# Redesigning a Minibinder Against a Gamma-Glutamylcyclotransferase Family Protein

The target is a bacterial gamma-glutamylcyclotransferase family protein, and the binder is a 63-residue minibinder.

Target sequence: MALVFVYGTLLRGERNHALLGRASFGGEGRTLPAFELAHMGAYPALVAGGRVAVSGEVWDVDAATLASIDELEEVPTLYQRKRIPLEDGRVVETYLMPSESTTGARRIESGDWKRRAD

Starting binder sequence: SEELREILEEIKRILRKAGVNPAKIPEEVLEDFAEIVLPNLLARRRARRRARGEDDDDDDDDQ

Predicted structure:
């Protein structure tokens, strides 16, 4: 089992949420204000090294589900899975995109994918 | 690696402000996170230096 922080298309109500299957909901979560959230079009990318705290959800997933998420996120070529501390002190797995892969993409200053239109 | 140490201390400061004792988080996790953040912060500093005579980016002052 692993705690995964999701912040984009895997959120409840977003198009890939069903991939989490039978995972247990671990509540809402928020990163430290040390990131940027990039608007890549149909999905966001979490980029380390900014000033934004990114909002999302924590899900407790089994190894098979974690492997399915890695495949969806095209690990390691598109995203890299890394452990990070959340604002509440939990250590979670999440998916980061290299900064250079997000060049020119709009930043979502709210840190909240659900507010991407604001 | 002075920058790495500074970023690590900033991470701990943010955690304390949020009410989280950094000692409860494995030091390896905090160090790995600091290393993840550092290259992008250094790149931002270089971009700030260029922006004072080139294109716009965030306004930081170190090289």
């Amino acid at each position: 089992m692993a705690l995964v922080f999701v912040y984009g298309t895997l959120l409840r109500g977003e198009r890939n949420h069903a991939l989490l299957g039978r995972a247990s909901f671990g509540g809402e979560g928020r990163t430290l204000p040390a990131f940027e959230l990039a608007h890549m079009g149909a999905y966001p990318a979490l980029v380390a090294g900014g000033r934004v705290a990114v909002s999302g959800e924590v899900w407790d997933v089994d190894a098979a589900t974690l492997a399915s998420i890695d495949e969806l996120e095209e690990v390691p070529t598109l995203y890299q899975r890394k452990r990070i501390p959340l604002e509440d002190g939990r250590v979670v797995e999440t998916y980061l995109m290299p900064s250079e892969s997000t060049t020119g993409a709009r930043r979502i200053e709210s840190g909240d994918w659900k507010r991407r239109a604001d | 690696s002075e920058e790495l140490r500074e970023i690590l201390e900033e991470i701990k400061r943010i955690l304390r402000k949020a009410g989280v004792n950094p000692a409860k988080i494995p030091e390896e996790v905090l160090e790995d996170f600091a290393e993840i953040v550092l290259p992008n912060l250094l790149a931002r500093r270089r971009a700030r230096r260029r922006a004072r005579g080139e294109d716009d980016d965030d306004d930081d002052d170190d090289q």

Structures and outcomes alike are computed predictions; nothing here has been measured in an experiment.

## Step 1: Isoleucine 7 to valine

The first mutation is isoleucine 7 to valine, in the binder's first helix. In the starting design, which is the first parent sequence, Ile7 has no steady contact with the target.

The prediction puts the two about level, so the parent sequence stays as it is. Val7 does not reach the target either. Both side chains are nonpolar and differ by little in size, so a near-neutral result is what one would expect from a position away from the interface.

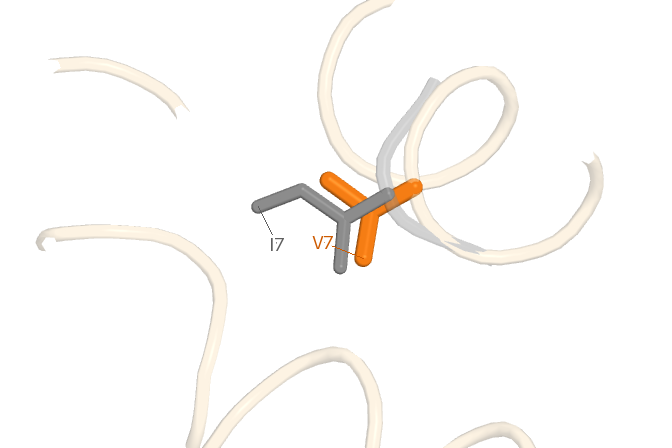
Close-up of isoleucine 7 to valine, with the old side chain in gray and the new one in orange; no target residue is close enough to be drawn. These views use one predicted model apiece and draw its polar contacts as dashes; the discussion ignores those that don't recur across predictions.

## Step 2: Isoleucine 14 to glutamate

Further along the first helix, isoleucine 14 changes to glutamate. Ile14 rests against Leu32 and Pro33 of the target, in a loop, so the mutation puts a negative charge where a greasy side chain was.

Glutamate comes out ahead in the prediction, and the new parent sequence carries Glu14. The new side chain still touches Pro33 but no longer Leu32. Elsewhere, the binder's Ala18 now meets the target's Glu87, and the binder's Leu30 meets Pro85. The site evidently does not need a nonpolar residue, though the contacts do not fully explain the gain.

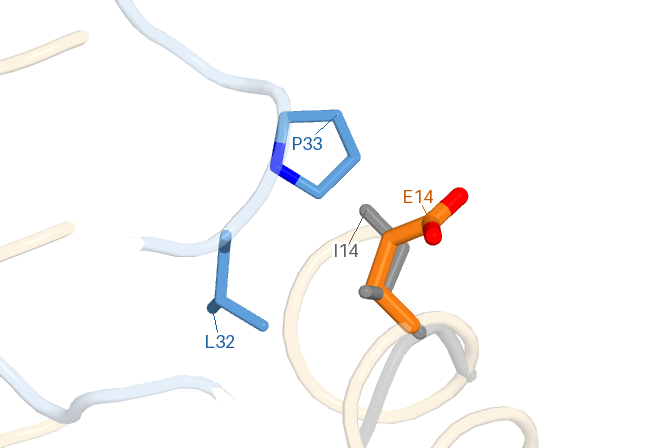
Close-up of isoleucine 14 to glutamate, with target residues Leu32 and Pro33.

## Step 3: Isoleucine 25 to asparagine

Isoleucine 25 lies in the loop between the binder's two helices, where it packs against Gly89 of the target. The mutation to asparagine replaces a hydrocarbon side chain with a polar amide.

Predicted binding is far weaker, and the parent sequence keeps Ile25. The model no longer settles on a trustworthy placement for the binder, so there are no new contacts to read. A likely reason is that the amide is a poor substitute for a nonpolar side chain packed at this spot.

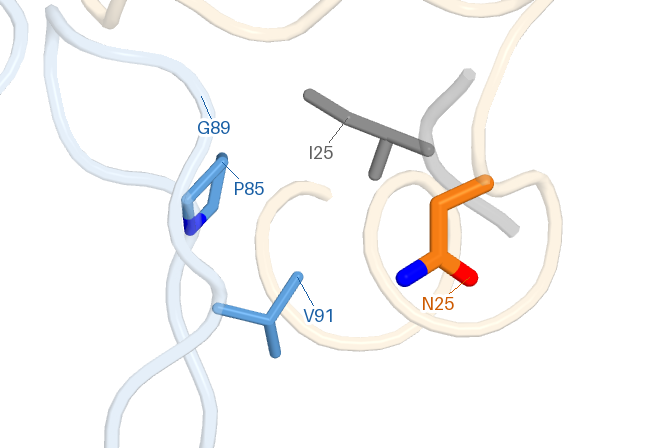
Close-up of isoleucine 25 to asparagine, with the variant laid onto the earlier design's pose and target residues Pro85, Gly89 and Val91 shown.

## Step 4: Isoleucine 11 to methionine

Isoleucine 11, in the first helix, only just reaches the target's Leu32. The mutation to methionine keeps the side chain nonpolar but makes it longer and more flexible.

The change makes almost no difference to predicted binding, and Ile11 stays in the parent sequence. Met11 does touch more, reaching both Leu32 and Pro85. Around it, however, contacts are traded: the binder's Ile25 gains Pro85, while Leu30 and Phe33 lose it. The extra reach is probably offset by these losses.

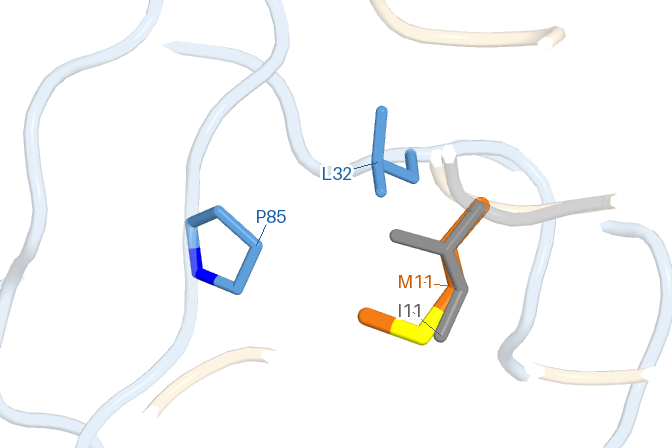
Close-up of isoleucine 11 to methionine, with target residues Leu32 and Pro85.

## Step 5: Asparagine 40 to leucine

Asparagine 40 sits in the binder's second helix. Its side chain hydrogen-bonds to the backbone of the target's Ala48 and also packs against that residue. Leucine is similar in size but cannot form hydrogen bonds through its side chain.

This mutation is predicted to impair binding severely, so Asn40 remains. Leu40 packs against Ala48 and its neighbor Gly49, yet the hydrogen bond is gone. The likely cost is a polar backbone group on the target left without its partner, which nonpolar contact does not repay.

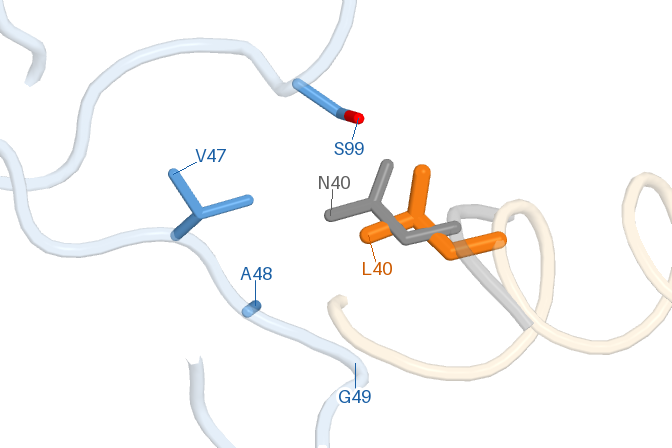
Close-up of asparagine 40 to leucine, with target residues Val47, Ala48, Gly49 and Ser99.

## Step 6: Leucine 30 to phenylalanine

Leucine 30, near the start of the second helix, packs against Pro85 in a target strand. Phenylalanine is also nonpolar, but its aromatic ring is larger and more rigid.

The variant falls far behind the parent sequence in the prediction, and Leu30 is kept. Once again the model gives no placement that can be relied on, so no contacts can be compared. Since the greasy character is unchanged, the added bulk is the more probable problem.

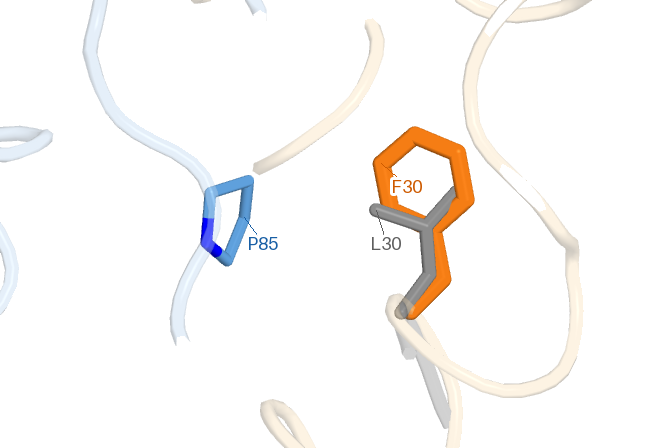
Close-up of leucine 30 to phenylalanine, with target residue Pro85.

## Step 7: Arginine 44 to alanine

Arginine 44 lies toward the far end of the second helix. In the parent sequence its side chain hydrogen-bonds to the backbone of the target's Gly49. The mutation to alanine cuts away both the charge and nearly all of the reach.

Predicted binding hardly moves, and Arg44 stays. Ala44 makes no steady contact with the target, so a hydrogen bond disappears at little apparent cost. Perhaps a long, charged side chain at this spot gains little overall from holding on to the target.

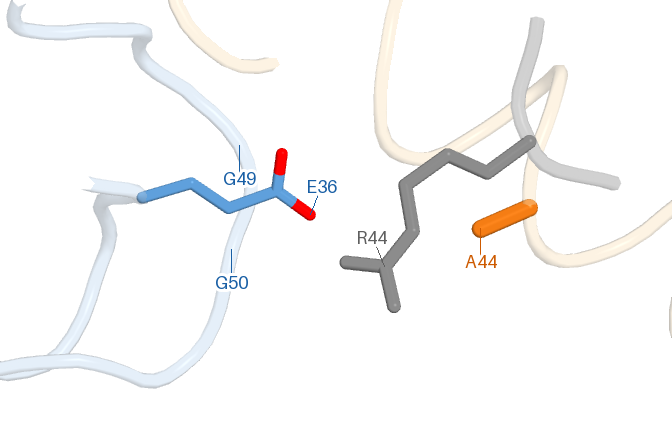
Close-up of arginine 44 to alanine, with target residues Glu36, Gly49 and Gly50.

## Step 8: Phenylalanine 33 to methionine

Phenylalanine 33, in the second helix, lies against four target residues: Ala34, Phe35, Ile84 and Pro85. The mutation to methionine exchanges a rigid ring for a slimmer, flexible chain that is still nonpolar.

Methionine is predicted to improve binding by a large margin. The parent sequence now carries Met33 along with Glu14. Met33 itself touches only Phe35, but its neighbors shift: Glu14 reaches Leu32, while Leu15 and Ile25 both meet Pro85. Leu30 loses Pro85, and Asn40 no longer packs on Ala48. The slimmer side chain may let the surrounding residues fit more closely, though the contact list alone would not predict so large a gain.

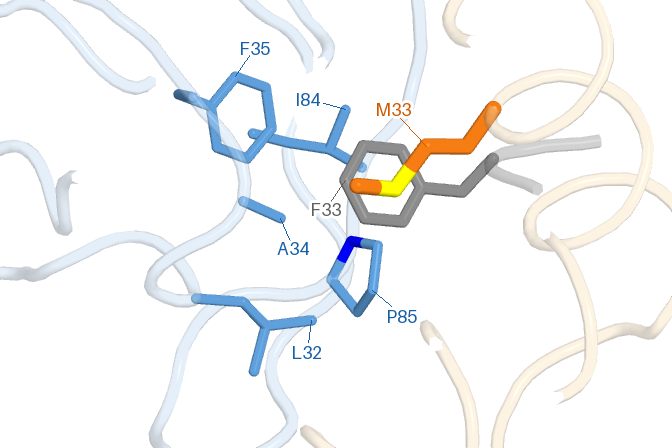
Close-up of phenylalanine 33 to methionine, with target residues Leu32, Ala34, Phe35, Ile84 and Pro85.

## Step 9: Leucine 41 to arginine

Leucine 41, in the second helix, makes only marginal contact with the target's Gly49. Arginine brings length, a positive charge and the ability to hydrogen-bond.

The two versions are nearly tied in the prediction, and Leu41 is retained. Arg41 forms hydrogen bonds to the backbone of Gly49 and Gly50, but it also lies close to the target's Arg51, which has the same charge. That repulsion may cancel much of what the new hydrogen bonds offer.

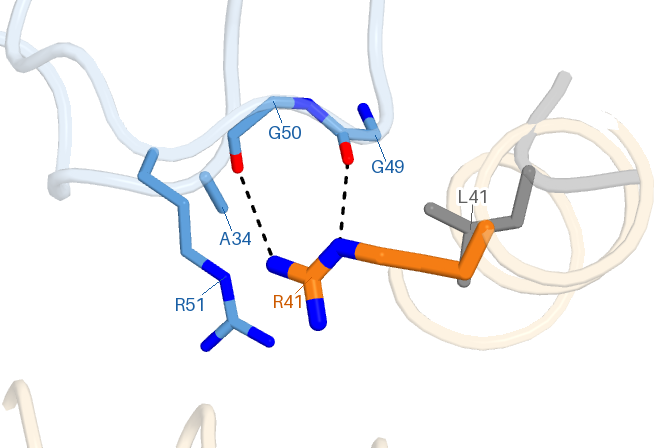
Close-up of leucine 41 to arginine, with target residues Ala34, Gly49, Gly50 and Arg51.

## Step 10: Valine 29 to alanine

Valine 29, in the second helix, packs against Arg83, Ile84 and Val91, all in strands of the target. The mutation to alanine keeps the position nonpolar but makes the side chain smaller.

The shorter side chain comes out behind in the prediction, so Val29 stays. Ala29 still meets Val91 but loses Arg83 and Ile84. The simplest reading is lost nonpolar contact: alanine is too small to cover the same surface.

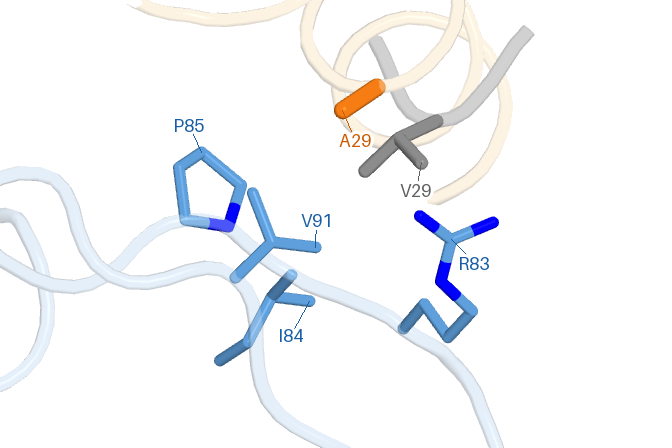
Close-up of valine 29 to alanine, with target residues Arg83, Ile84, Pro85 and Val91.

## Step 11: Asparagine 40 to serine

Position 40 is tried again, this time with serine. In the current parent sequence, the Asn40 side chain hydrogen-bonds to the backbone of both Ala48 and Ser99 on the target, and it packs against Ser99. Serine is polar too, but shorter.

Predicted binding is weaker, and Asn40 is kept. Ser40 preserves the hydrogen bond to Ala48 but loses all contact with Ser99. Polarity alone therefore seems insufficient here; the side chain probably also needs asparagine's greater length.

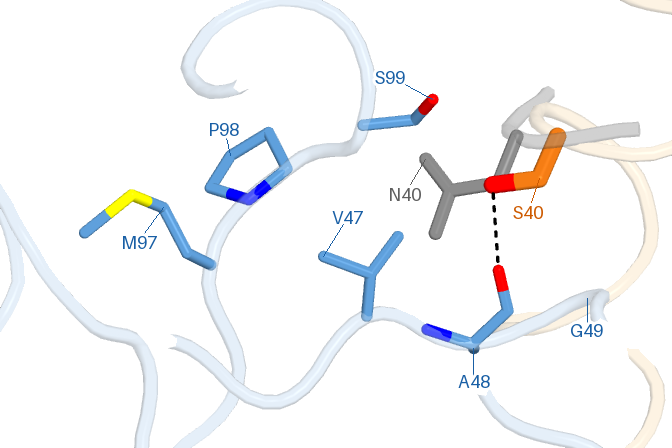
Close-up of asparagine 40 to serine, with target residues Val47, Ala48, Gly49, Met97, Pro98 and Ser99.

## Step 12: Methionine 33 to alanine

Methionine 33 packs against the target's Phe35. The mutation to alanine removes most of the side chain.

The prediction drops sharply, and the parent sequence holds on to Met33. Ala33 touches Pro85 instead of Phe35. Nearby, Glu14 loses Leu32, while Leu15 and Ile25 lose Pro85. Alanine is probably too small to fill the space, leaving the neighboring contacts less well supported.

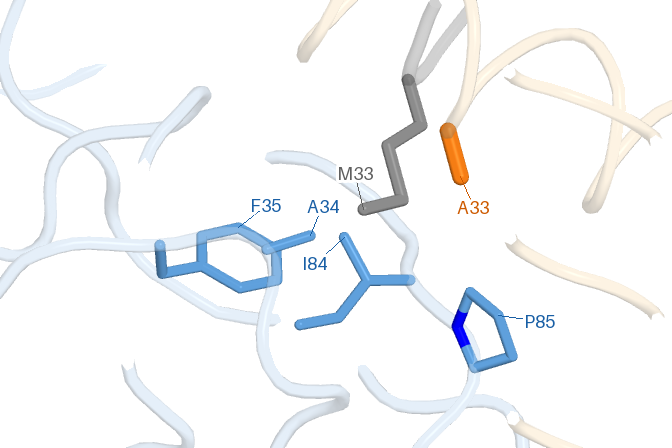
Close-up of methionine 33 to alanine, with target residues Ala34, Phe35, Ile84 and Pro85.

## Step 13: Arginine 44 to tryptophan

At position 44, arginine now forms a salt bridge with Glu36 of the target. The mutation to tryptophan swaps the positive charge for a large aromatic side chain.

Tryptophan is predicted to impair binding, and Arg44 remains. Trp44 packs against Gly49, but the salt bridge is lost, and Asn40's contacts with Ser99 are rearranged. Since alanine was tolerated here in the earlier parent sequence, the tryptophan's bulk is a likelier culprit than the missing charge alone.

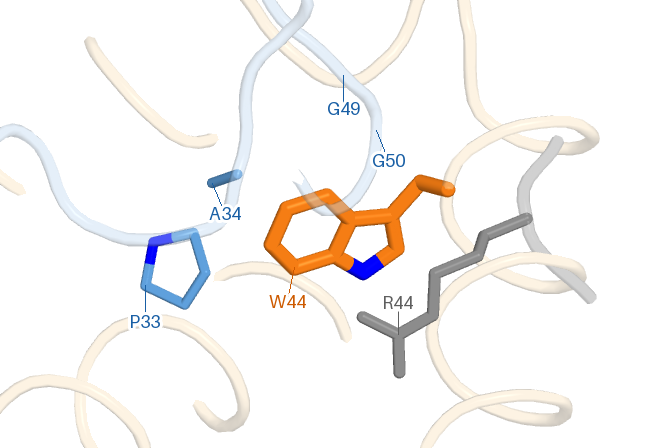
Close-up of arginine 44 to tryptophan, with the old binder laid onto the new pose and target residues Pro33, Ala34, Gly49 and Gly50 shown.

## Step 14: Glutamate 28 to aspartate

Glutamate 28, at the start of the second helix, forms a salt bridge with the target's Arg83. Aspartate carries the same negative charge on a shorter side chain.

There is little to separate the two in the prediction, and Glu28 stays. Asp28 makes the same salt bridge. Keeping the charge appears to be enough to offset the lost length.

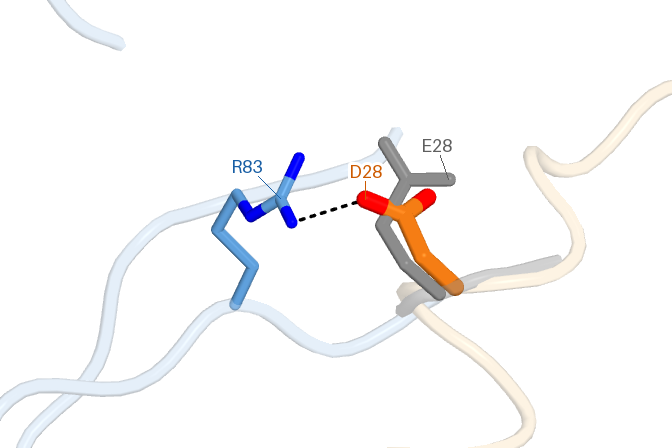
Close-up of glutamate 28 to aspartate, with target residue Arg83.

## Step 15: Glutamate 14 to aspartate

The same exchange is tried at position 14, where Glu14 packs against Leu32 and Pro33.

Aspartate performs about as well in the prediction, and the parent sequence is unchanged. Asp14 keeps both contacts and adds a salt bridge with the target's Arg51. Meanwhile, the binder's Glu28 loses its salt bridge with Arg83. One charge pairing gained and another lost may explain the balance.

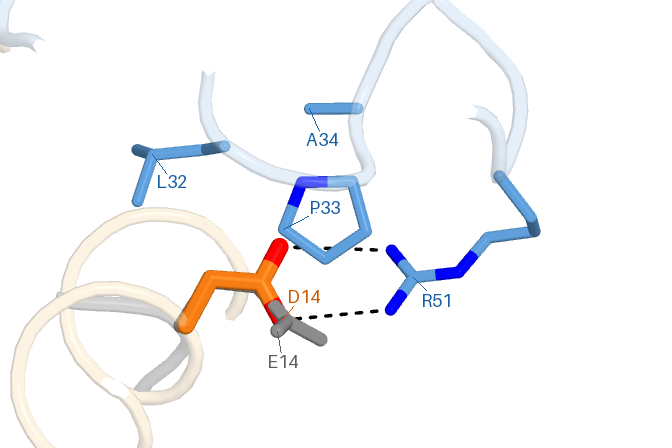
Close-up of glutamate 14 to aspartate, with target residues Leu32, Pro33, Ala34 and Arg51.

## Step 16: Leucine 15 to alanine

Leucine 15, in the first helix, packs against Leu32 and Pro85 of the target. Alanine is nonpolar as well, but much smaller.

Predicted binding is essentially unchanged, and Leu15 stays. Ala15 retains only a slight touch on Leu32, and Ile25 loses Gly89 and Val91. These losses would suggest a penalty, so the contacts do not explain the result.

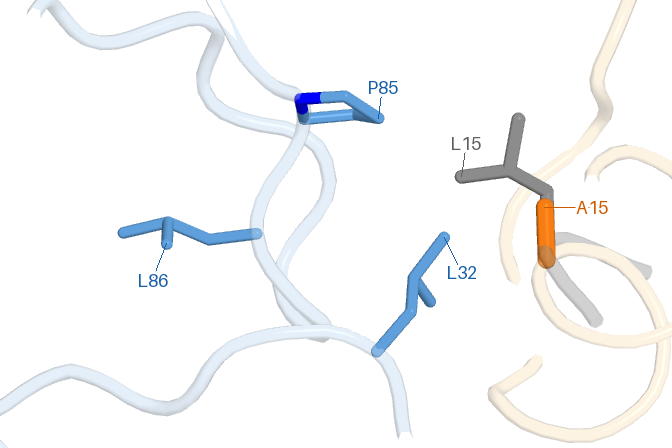
Close-up of leucine 15 to alanine, with target residues Leu32, Pro85 and Leu86.

## The final design

The best design overall differs from the starting one by two mutations, isoleucine 14 to glutamate and phenylalanine 33 to methionine. Its predicted binding is far stronger than that of the start.

Final binder sequence: SEELREILEEIKRELRKAGVNPAKIPEEVLEDMAEIVLPNLLARRRARRRARGEDDDDDDDDQ

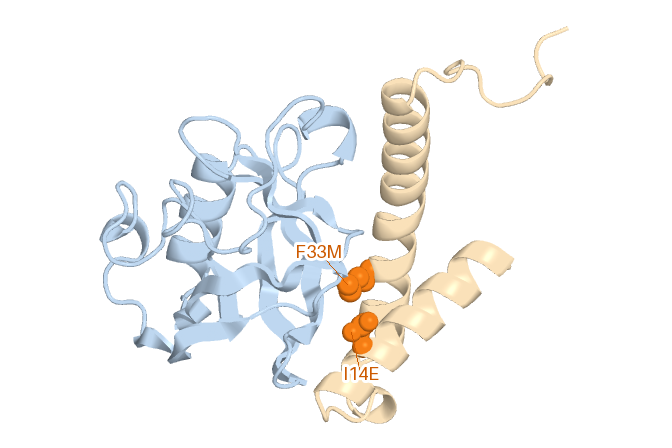
The whole final complex, with the target in pale blue, the binder in pale orange, and the side chains that differ from the start as orange spheres.

## What this target wants from a binder

The predictions favor a nonpolar core of well-chosen size. Position 33 is the clearest case: methionine does far better than either phenylalanine or alanine, which points to a medium, flexible side chain beside the target's Phe35. Position 30 favors leucine over the bulkier phenylalanine, near Pro85. Position 25 favors isoleucine over polar asparagine, and position 29 favors valine over alanine, against Arg83, Ile84 and Val91.

Position 40 calls for a polar side chain long enough to reach both Ala48 and Ser99. Asparagine does this; serine falls short, and leucine, with no hydrogen bond to offer, fares worst.

At the rim, a negative charge suits position 14, where glutamate and aspartate are about equal, and position 28, where either can pair with Arg83. Position 44 tolerates arginine or alanine but not bulky tryptophan, although those two replacements were tried in different parent sequences. Positions 7, 11, 15 and 41 accept the changes tried with little predicted effect.

What to avoid, then, is a polar group in the nonpolar core, an oversized ring at positions 30, 33 or 44, and a side chain at position 40 that cannot hydrogen-bond. A longer contact list is also a poor guide by itself: methionine 33 touches fewer target residues than the phenylalanine it replaces, yet is predicted to bind far better.